Mutating a nanobody against a DUF3168 protein

The target is a DUF3168 domain-containing protein from Methylocystaceae. The site is a largely helical surface bordered by loop and strand residues.

Target sequence: MAHPTVISAVTSRLETYWGERSAVFAPNVEGDAPEDGSPYVKLQFPASDQGRPIVNRRLYREEGGFRVVIAVEIGEGLAKASAWAEDIKSLFRDRKFSGVRTFVPGDIYVGDENSDGNYFVTALTVPYAFTFTG

Starting nanobody: QVQLQESGGGLVQAGGSLRLSCAASGNISSDSTMGWYRQAPGKEREFVASILSDGVPSYADSVKGRFTISRDNAKNTVYLQMNSLKPEDTAVYYCAVGNGGTGPRRGYWDYWGQGTQVTVSS

A model of the two together, with the target as the first chain:
């Protein structure tokens, strides 16, 4: 699991940037799509690795990635999803905030046309590193 | 206690440009977000643009491509360059500052300026 500071910093940055554009769901929370079919964005934090960049120092470096899932209305399709994805990539591309370094985001297509059919779904991943004292 | 002072408003012909400035006096967080809202007569105050402390901007769809937000962290000042102005941009423009960590909900913006009038004639 990612360090709590990473989860908090990434979540805060996305929510602050995104405003009221859509719902933003908490990381790794099992959740249902909005009942009204409105679009949403979801944060996910897979497992991370930690190591020590400097021997005999109390410094630790976490490396990992997080995912941003983008769900838009099926009729809005690729155009809206692509625009939202590019905005979120730009938010995190080569950034430093609250001790977190984020690198170059990549796309992952997570299309779910076998769901209830209400959403066009895509996702992106953001690699990060985080240095902290233990 | 933070005080916000807007400047740069005025009357301009459609297609013209204006640059708004807002200086924050007092202590603001190094992680603060600065932004602009506007309110036309008879309408609710609406979001125009915001900028994170590291310079990443966000824009309302109605102004994207025409307006540019920027900030000078050394001066605690936020700017709004408004190009290709339309009569629909006529409004009182308000500067706002929010300290991060709580998200962009109502109450997120801790401080507001008094506003500066922008009038775009056809």
């Amino acid at each position: 699991m990612a360090h709590p500071t990473v989860i908090s910093a990434v979540t805060s940055r996305l929510e602050t940037y995104w405003g009221e554009r859509s719902a933003v769901f908490a990381p790794n929370v099992e959740g249902d799509a909005p009942e009204d079919g409105s679009p949403y964005v979801k944060l996910q934090f897979p497992a991370s690795d930690q190591g020590r960049p400097i021997v005999n120092r109390r410094l630790y470096r976490e490396e990992g990635g997080f995912r941003v899932v983008i769900a838009v209305e099926i009729g809005e399709g690729l155009a809206k999803a692509s625009a939202w994805a590019e905005d979120i990539k730009s938010l995190f591309r080569d950034r430093k905030f609250s001790g977190v370094r984020t690198f170059v985001p990549g796309d992952i297509y997570v299309g779910d046309e076998n769901s209830d059919g209400n959403y066009f779904v895509t996702a992106l991943t953001v690699p990060y590193a985080f240095t902290f004292t233990g | 206690q933070v005080q916000l002072q807007e400047s740069g408003g005025g009357l301009v012909q459609a297609g013209g440009s204006l640059r708004l400035s807002c200086a924050a006096s007092g202590n603001i967080s190094s992680d603060s977000t600065m932004g602009w809202y506007r309110q036309a007569p008879g309408k609710e105050r609406e979001f125009v643009a915001s900028i994170l402390s590291d310079g990443v901007p966000s824009y309302a769809d109605s102004v994207k491509g025409r307006f540019t937000i920027s900030r000078d962290n050394a001066k605690n000042t936020v700017y709004l360059q408004m190009n290709s102005l339309k009569p629909e941009d006529t409004a009182v423009y308000y500067c706002a500052v929010g300290n991060g960590g709580t998200g962009p909900r109502r109450g997120y913006w801790d401080y507001w300026g008094q506003g500066t009038q922008v009038t775009v004639s056809s």

Numbering runs sequentially along each chain, with no antibody scheme applied. All structures here are computed, and every verdict on binding rests on a predicted score for the interface, with nothing measured. Each mutant is made from the current lead, initially the starting nanobody, and compared with it.

What do Leu52Ile, Asp54Gly and Tyr108His do together? In the binder's CDR2 loop, Leu52 rests against target Arg13 and Thr16, and Asp54 forms a salt bridge with that arginine. Tyr108, in CDR3, lies against target Thr16.

Prediction: The mutant is far inferior by the score, and the model cannot place it reliably. Losing the salt bridge is a plausible cause, though the three mutations cannot be separated here.

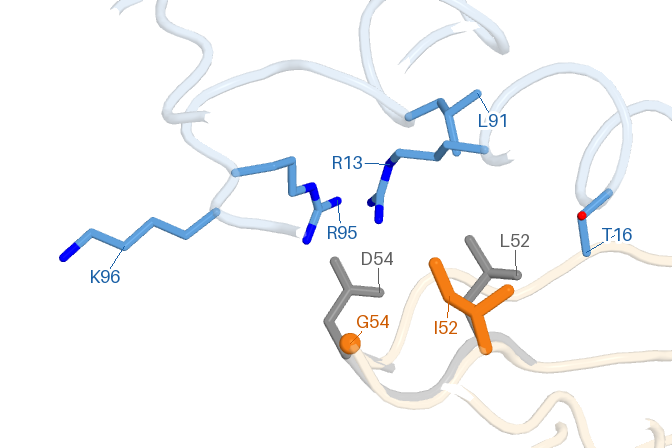
Leu52Ile and Asp54Gly overlaid on the earlier pose near target Arg13 and Thr16, with old side chains gray, new ones orange and target residues blue. The close-ups each come from a single predicted structure, whose polar contacts are dashed; only those that persist from model to model count as bonds in the text.

How does Ser58Ala fare? In CDR2, Ser58 sits against target Tyr17 and hydrogen bonds to its backbone and to target Arg21.

Prediction: It is predicted to diminish binding. No dependable pose emerges, probably because alanine lacks the hydroxyl that serine offers for these bonds.

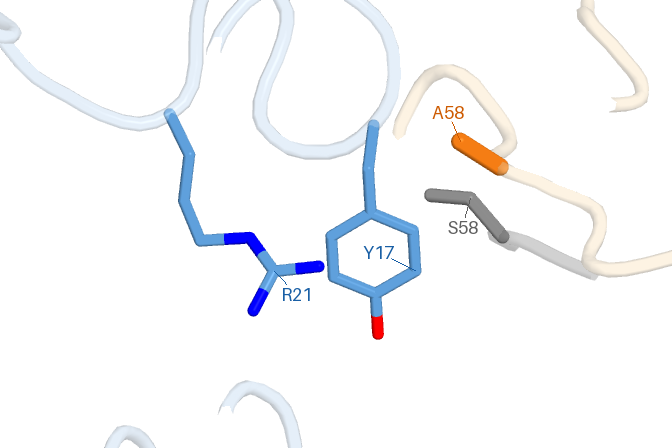
Ser58Ala beside target Tyr17 and Arg21.

What if CDR2 takes Leu52Pro, Asp54Lys and Ser58Leu? Between them, the original residues contact target Arg13, Thr16, Tyr17 and Arg21.

Prediction: This mutant is far less likely to bind, by the model, and its placement is uncertain. Lysine may repel target Arg13, proline may distort the loop, and leucine has no hydroxyl to offer.

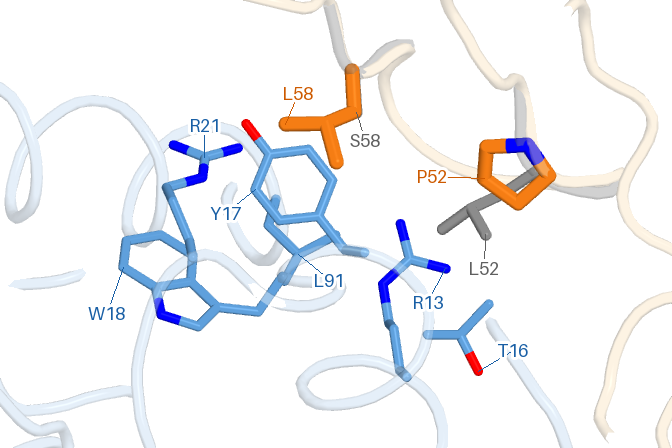
Ser58Leu and Leu52Pro overlaid on the earlier pose near target Arg13, Thr16, Tyr17 and Arg21.

What about Leu52Asn alone? It changes the binder's contact with target Arg13 and Thr16.

Prediction: It underperforms badly in silico, with no trustworthy pose. Asparagine is near leucine in size but polar, which suggests that the carbon-rich parts of these target side chains prefer a hydrophobic neighbor.

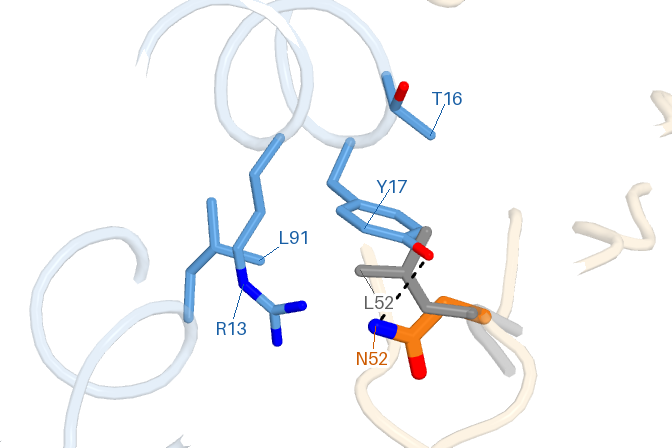
Leu52Asn among target Arg13, Thr16, Tyr17 and Leu91.

What follows from Gly98Asn? This CDR3 glycine has no lasting contact with the target.

Prediction: The mutation is predicted to be helpful, and the mutant becomes the current lead. Asn98 makes no consistent contact either, but the pose shifts: binder Asp31 gains a hydrogen bond to target Ser98, and binder Arg106 meets target Ala23. The benefit seems indirect, perhaps arising from a less flexible loop.

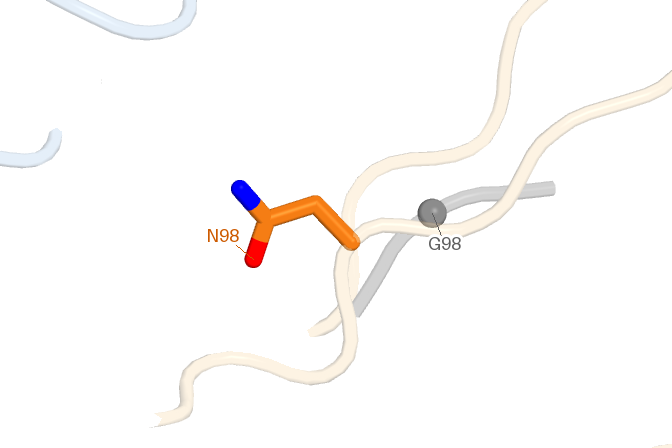
Gly98Asn, with no target residue close enough to draw.

How do Pro57Leu, Gly101Arg and Thr102Pro fare together? Pro57 in CDR2 grazes target Tyr17, while the two CDR3 residues have no regular partner.

Prediction: The combination is far superior by the score, and all three enter the current lead. Leu57 still only grazes target Tyr17, Arg101 brushes target Ser12, and Pro102 settles against target Ser8. Binder Phe47 gains a backbone hydrogen bond to target Glu20 and binder Leu52 reaches target Tyr17, while the Arg106 contact disappears. Removing one proline and adding another may reshape both loops, but no single mutation can claim the gain.

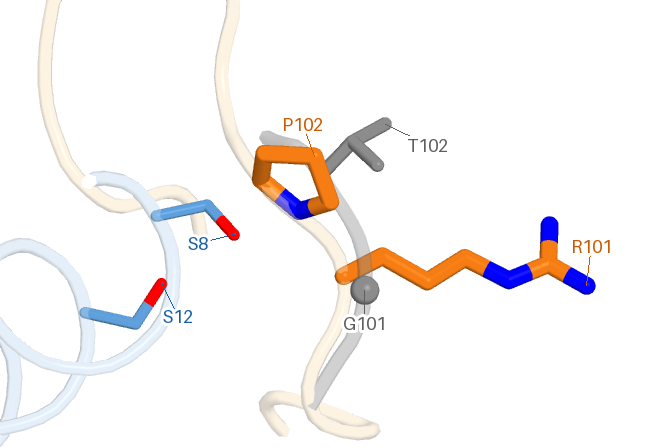
Thr102Pro and Gly101Arg near target Ser8 and Ser12, with the old binder overlaid on the new pose.

What comes of Asp31Gly, Arg105Asn and Gly107Leu? Asp31 in CDR1 touches target Ser98 and hydrogen bonds to its backbone. In CDR3, Arg105 has no regular partner and Gly107 makes a backbone hydrogen bond to target Glu15.

Prediction: The set is predicted to be harmful. Gly31 only skims target Ser98 and Leu107 loses contact. The two missing hydrogen bonds probably outweigh a new one from binder Asn98 to target Ser12.

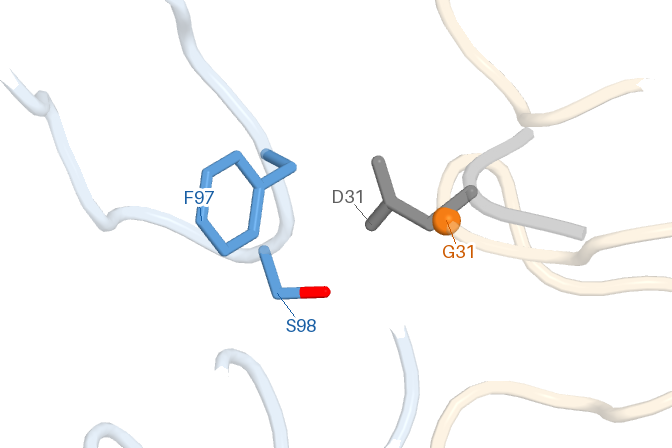
Asp31Gly beside target Phe97 and Ser98.

What does Val56Tyr do? Val56 in CDR2 leans on target Tyr17.

Prediction: The mutant is inferior by the score. Tyrosine keeps that contact, reaches target Leu91 and Arg95, and hydrogen bonds to target Ser90, but binder Phe47 loses its bond to target Glu20. The larger ring may nudge the nanobody out of position.

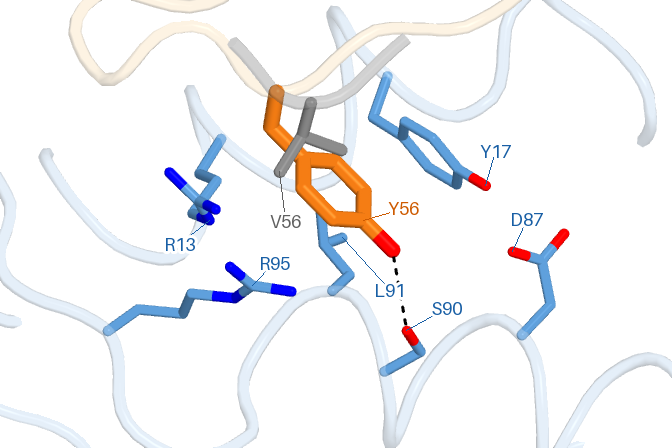
Val56Tyr among target Tyr17, Ser90, Leu91 and Arg95.

And Tyr108Lys? In the current lead, this CDR3 tyrosine only brushes target Glu15.

Prediction: The mutant outperforms the current lead in silico and replaces it. Lys108 lies against target Glu15 and hydrogen bonds to the backbone of target Gly19. A flexible, positive side chain plausibly suits this acidic edge of the site.

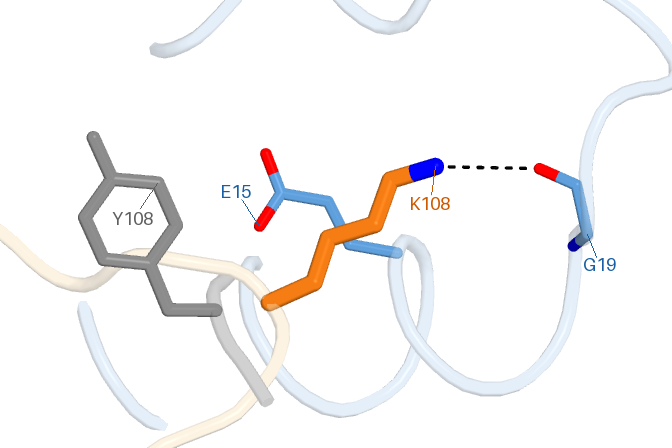
Tyr108Lys beside target Glu15 and Gly19.

What happens with Asp54Ser, Gly100Tyr and Gly107Pro? Asp54 pairs with target Arg13, and neither CDR3 glycine now holds a steady contact.

Prediction: They are predicted to diminish binding sharply, and no reliable pose is found. Serine cannot supply the salt bridge, although replacing the glycines could also strain CDR3.

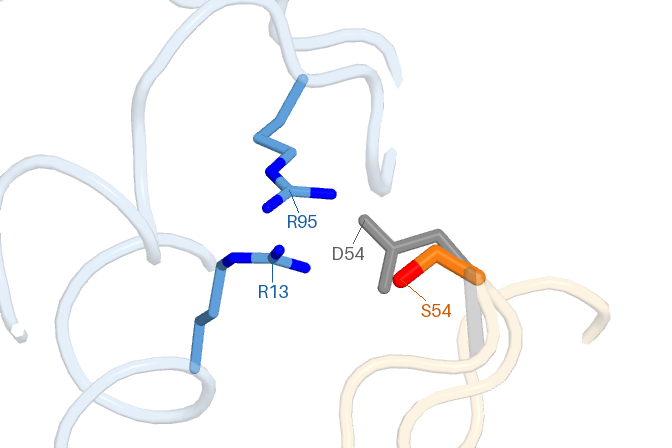
Asp54Ser overlaid on the earlier pose near target Arg13 and Arg95.

How does Gly103Asn fare? This CDR3 glycine lightly touches target Ser8.

Prediction: It is predicted to be harmless, but brings no clear gain and is not kept. Asn103 finds no lasting partner, so the original touch probably mattered little.

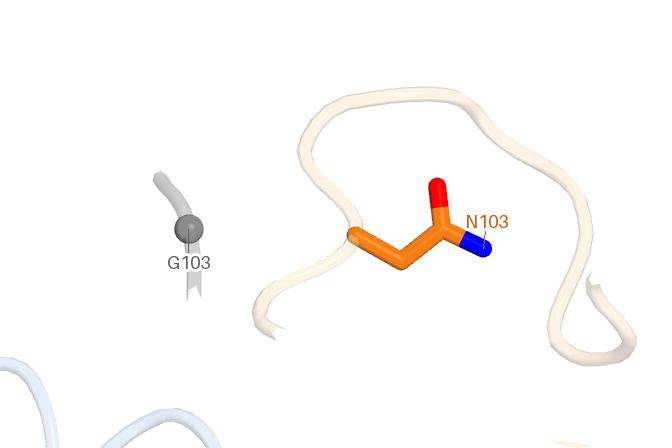
Gly103Asn, with the old binder overlaid on the new pose and no target residue close enough to draw.

What does Asp54Ser do by itself? It replaces the binder's salt bridge partner for target Arg13.

Prediction: The mutant is far inferior by the score and cannot be placed with confidence. This mutation alone is enough for a large loss, which points to the negative charge facing the arginine as an anchor.

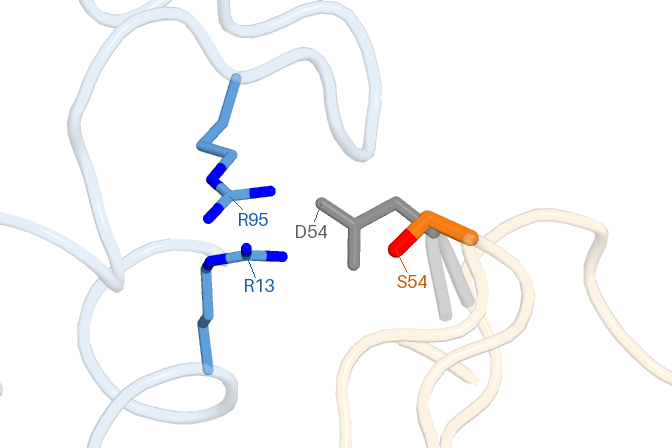
Asp54Ser laid onto the earlier pose beside target Arg13 and Arg95.

What about Thr33Gln? Thr33 in CDR1 sits against target Thr16.

Prediction: Binding becomes far less likely, by the model, and the pose is unresolved. A longer polar side chain may not fit where compact threonine meets the helix.

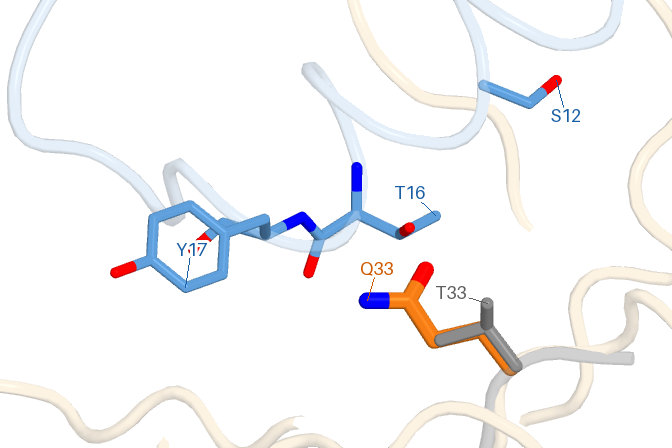
Thr33Gln overlaid on the earlier pose near target Ser12, Thr16 and Tyr17.

What if CDR3 takes Asn98Thr, Gly103Tyr and Trp109Phe? Asn98 and Trp109 now both rest on target Thr16, and Gly103 grazes target Ser8.

Prediction: The mutant underperforms by a wide margin in silico. Thr98 and Phe109 lose contact, Tyr103 merely skims target Ser12 and Thr16, and binder Phe47 loses its bond to target Glu20. Looser packing around target Thr16 is a likely cause, though no one mutation can be blamed.

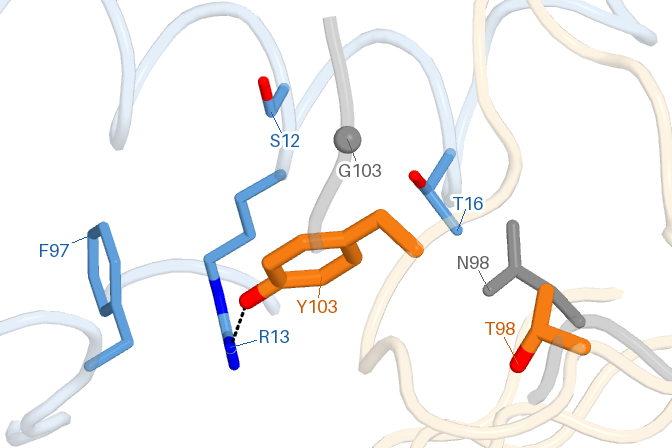
Gly103Tyr and Asn98Thr near target Ser12 and Thr16, with the old binder overlaid on the new pose.

What follows from Arg106Glu? This CDR3 arginine has no consistent target contact in the current lead.

Prediction: The two are about level by the score, so the current lead stays. Glu106 also lacks a partner, which may be why the charge reversal is tolerated. A new contact between binder Pro102 and target Thr5 brings no evident benefit.

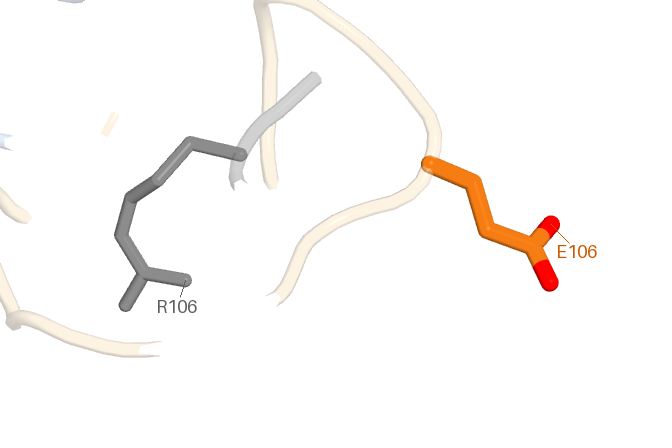
Arg106Glu, with the old binder overlaid on the new pose and no target residue within drawing range.

And Gly100Gln? This CDR3 glycine has no regular partner on the target.

Prediction: It performs about equally in silico and is not carried forward. Gln100 brushes target Ser8, Ala9, Ser12, Arg13 and Ser98, while binder Arg105 settles against target Ser8 and Thr11. These contacts are presumably too glancing or exposed to add much.

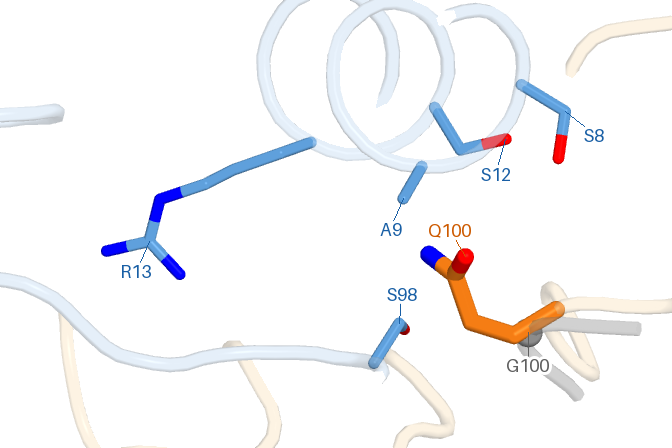
Gln100 of Gly100Gln among target Ser8, Ala9, Ser12, Arg13 and Ser98.

How do Asp54Glu, Ser58Ala and Lys108Pro fare together? Asp54 pairs with target Arg13, Ser58 touches target Tyr17 and bonds to its backbone, and Lys108 touches target Glu15 and bonds to the backbone of target Gly19.

Prediction: The mutant is less likely to bind, by the model. Glu54 preserves the salt bridge, and Ala58 and Pro108 keep their packing, but both hydrogen bonds vanish and binder Leu52 leaves target Tyr17. The lost bonds are a likely cause, in keeping with Ser58Ala alone.

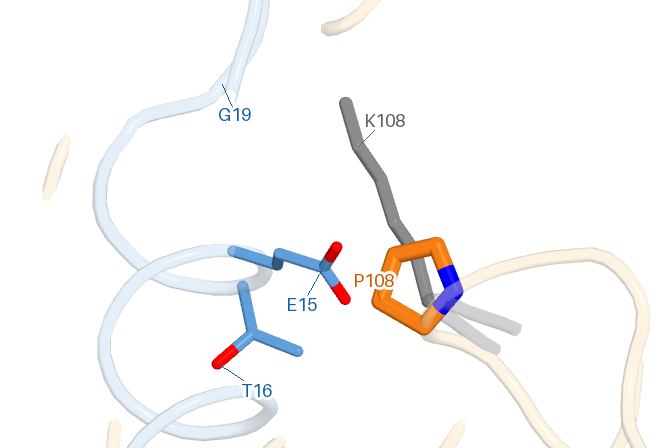
Lys108Pro beside target Glu15, Thr16 and Gly19.

What does Val56Tyr do now that the binder carries Lys108? Val56 still leans on target Tyr17.

Prediction: It is predicted to be very harmful. Tyrosine again adds contacts with target Ser90, Leu91 and Arg95, and binder Lys108 gains a salt bridge to target Glu20. Yet binder Phe47 loses both its hydrogen bond and its packing with that glutamate. Both tests suggest that bulk here disturbs a more valuable framework contact.

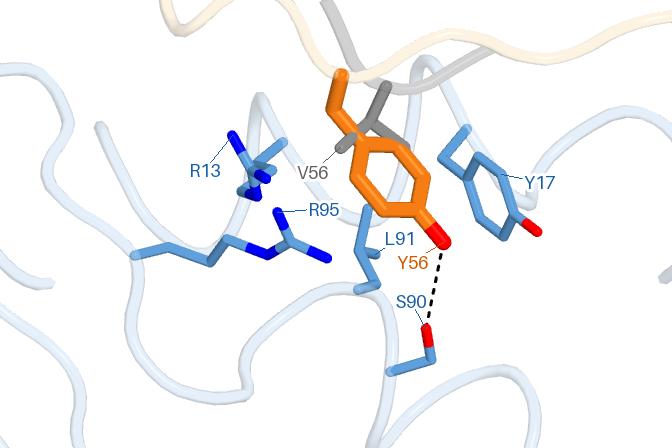
Val56Tyr among target Arg13, Tyr17, Ser90, Leu91 and Arg95.

The best design overall carries Pro57Leu, Gly98Asn, Gly101Arg, Thr102Pro and Tyr108Lys. It is far superior to the start by the score, and its interface is predicted with confidence.

Final nanobody: QVQLQESGGGLVQAGGSLRLSCAASGNISSDSTMGWYRQAPGKEREFVASILSDGVLSYADSVKGRFTISRDNAKNTVYLQMNSLKPEDTAVYYCAVNNGRPGPRRGKWDYWGQGTQVTVSS

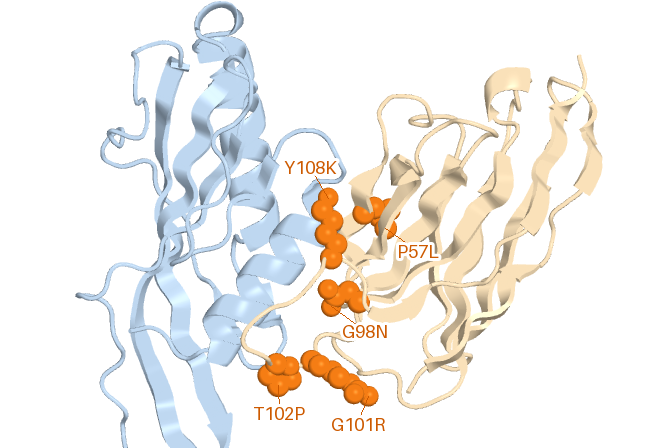
The final complex, with the target pale blue, the binder pale orange and side chains that differ from the start as orange spheres.

What does this target want from a binder? The predictions favor a CDR2 with an acidic residue at 54 facing target Arg13, hydrophobic leucine at 52 against target Arg13 and Tyr17, and compact valine at 56. Serines at 58 and 50 bond to the backbone of target Tyr17 and Thr16, respectively, although position 50 is untested. Binder Thr33, Asn98 and Trp109 surround target Thr16, with the short threonine much preferred to glutamine.

At the edges, the predictions favor Lys108 reaching target Glu15 and Gly19, Asp31 bonding to target Ser98, and framework Phe47 holding its backbone bond to target Glu20. Leu57, Arg101 and Pro102 are supported only as a group, while binder positions 100, 103 and 106 tolerate the single mutations tried.

The predictions argue against removing the charge at 54, making 52 polar, dropping the hydroxyl at 58, or enlarging 33 or 56. Extra contacts are not expected to help when they cost the ones that seat the nanobody.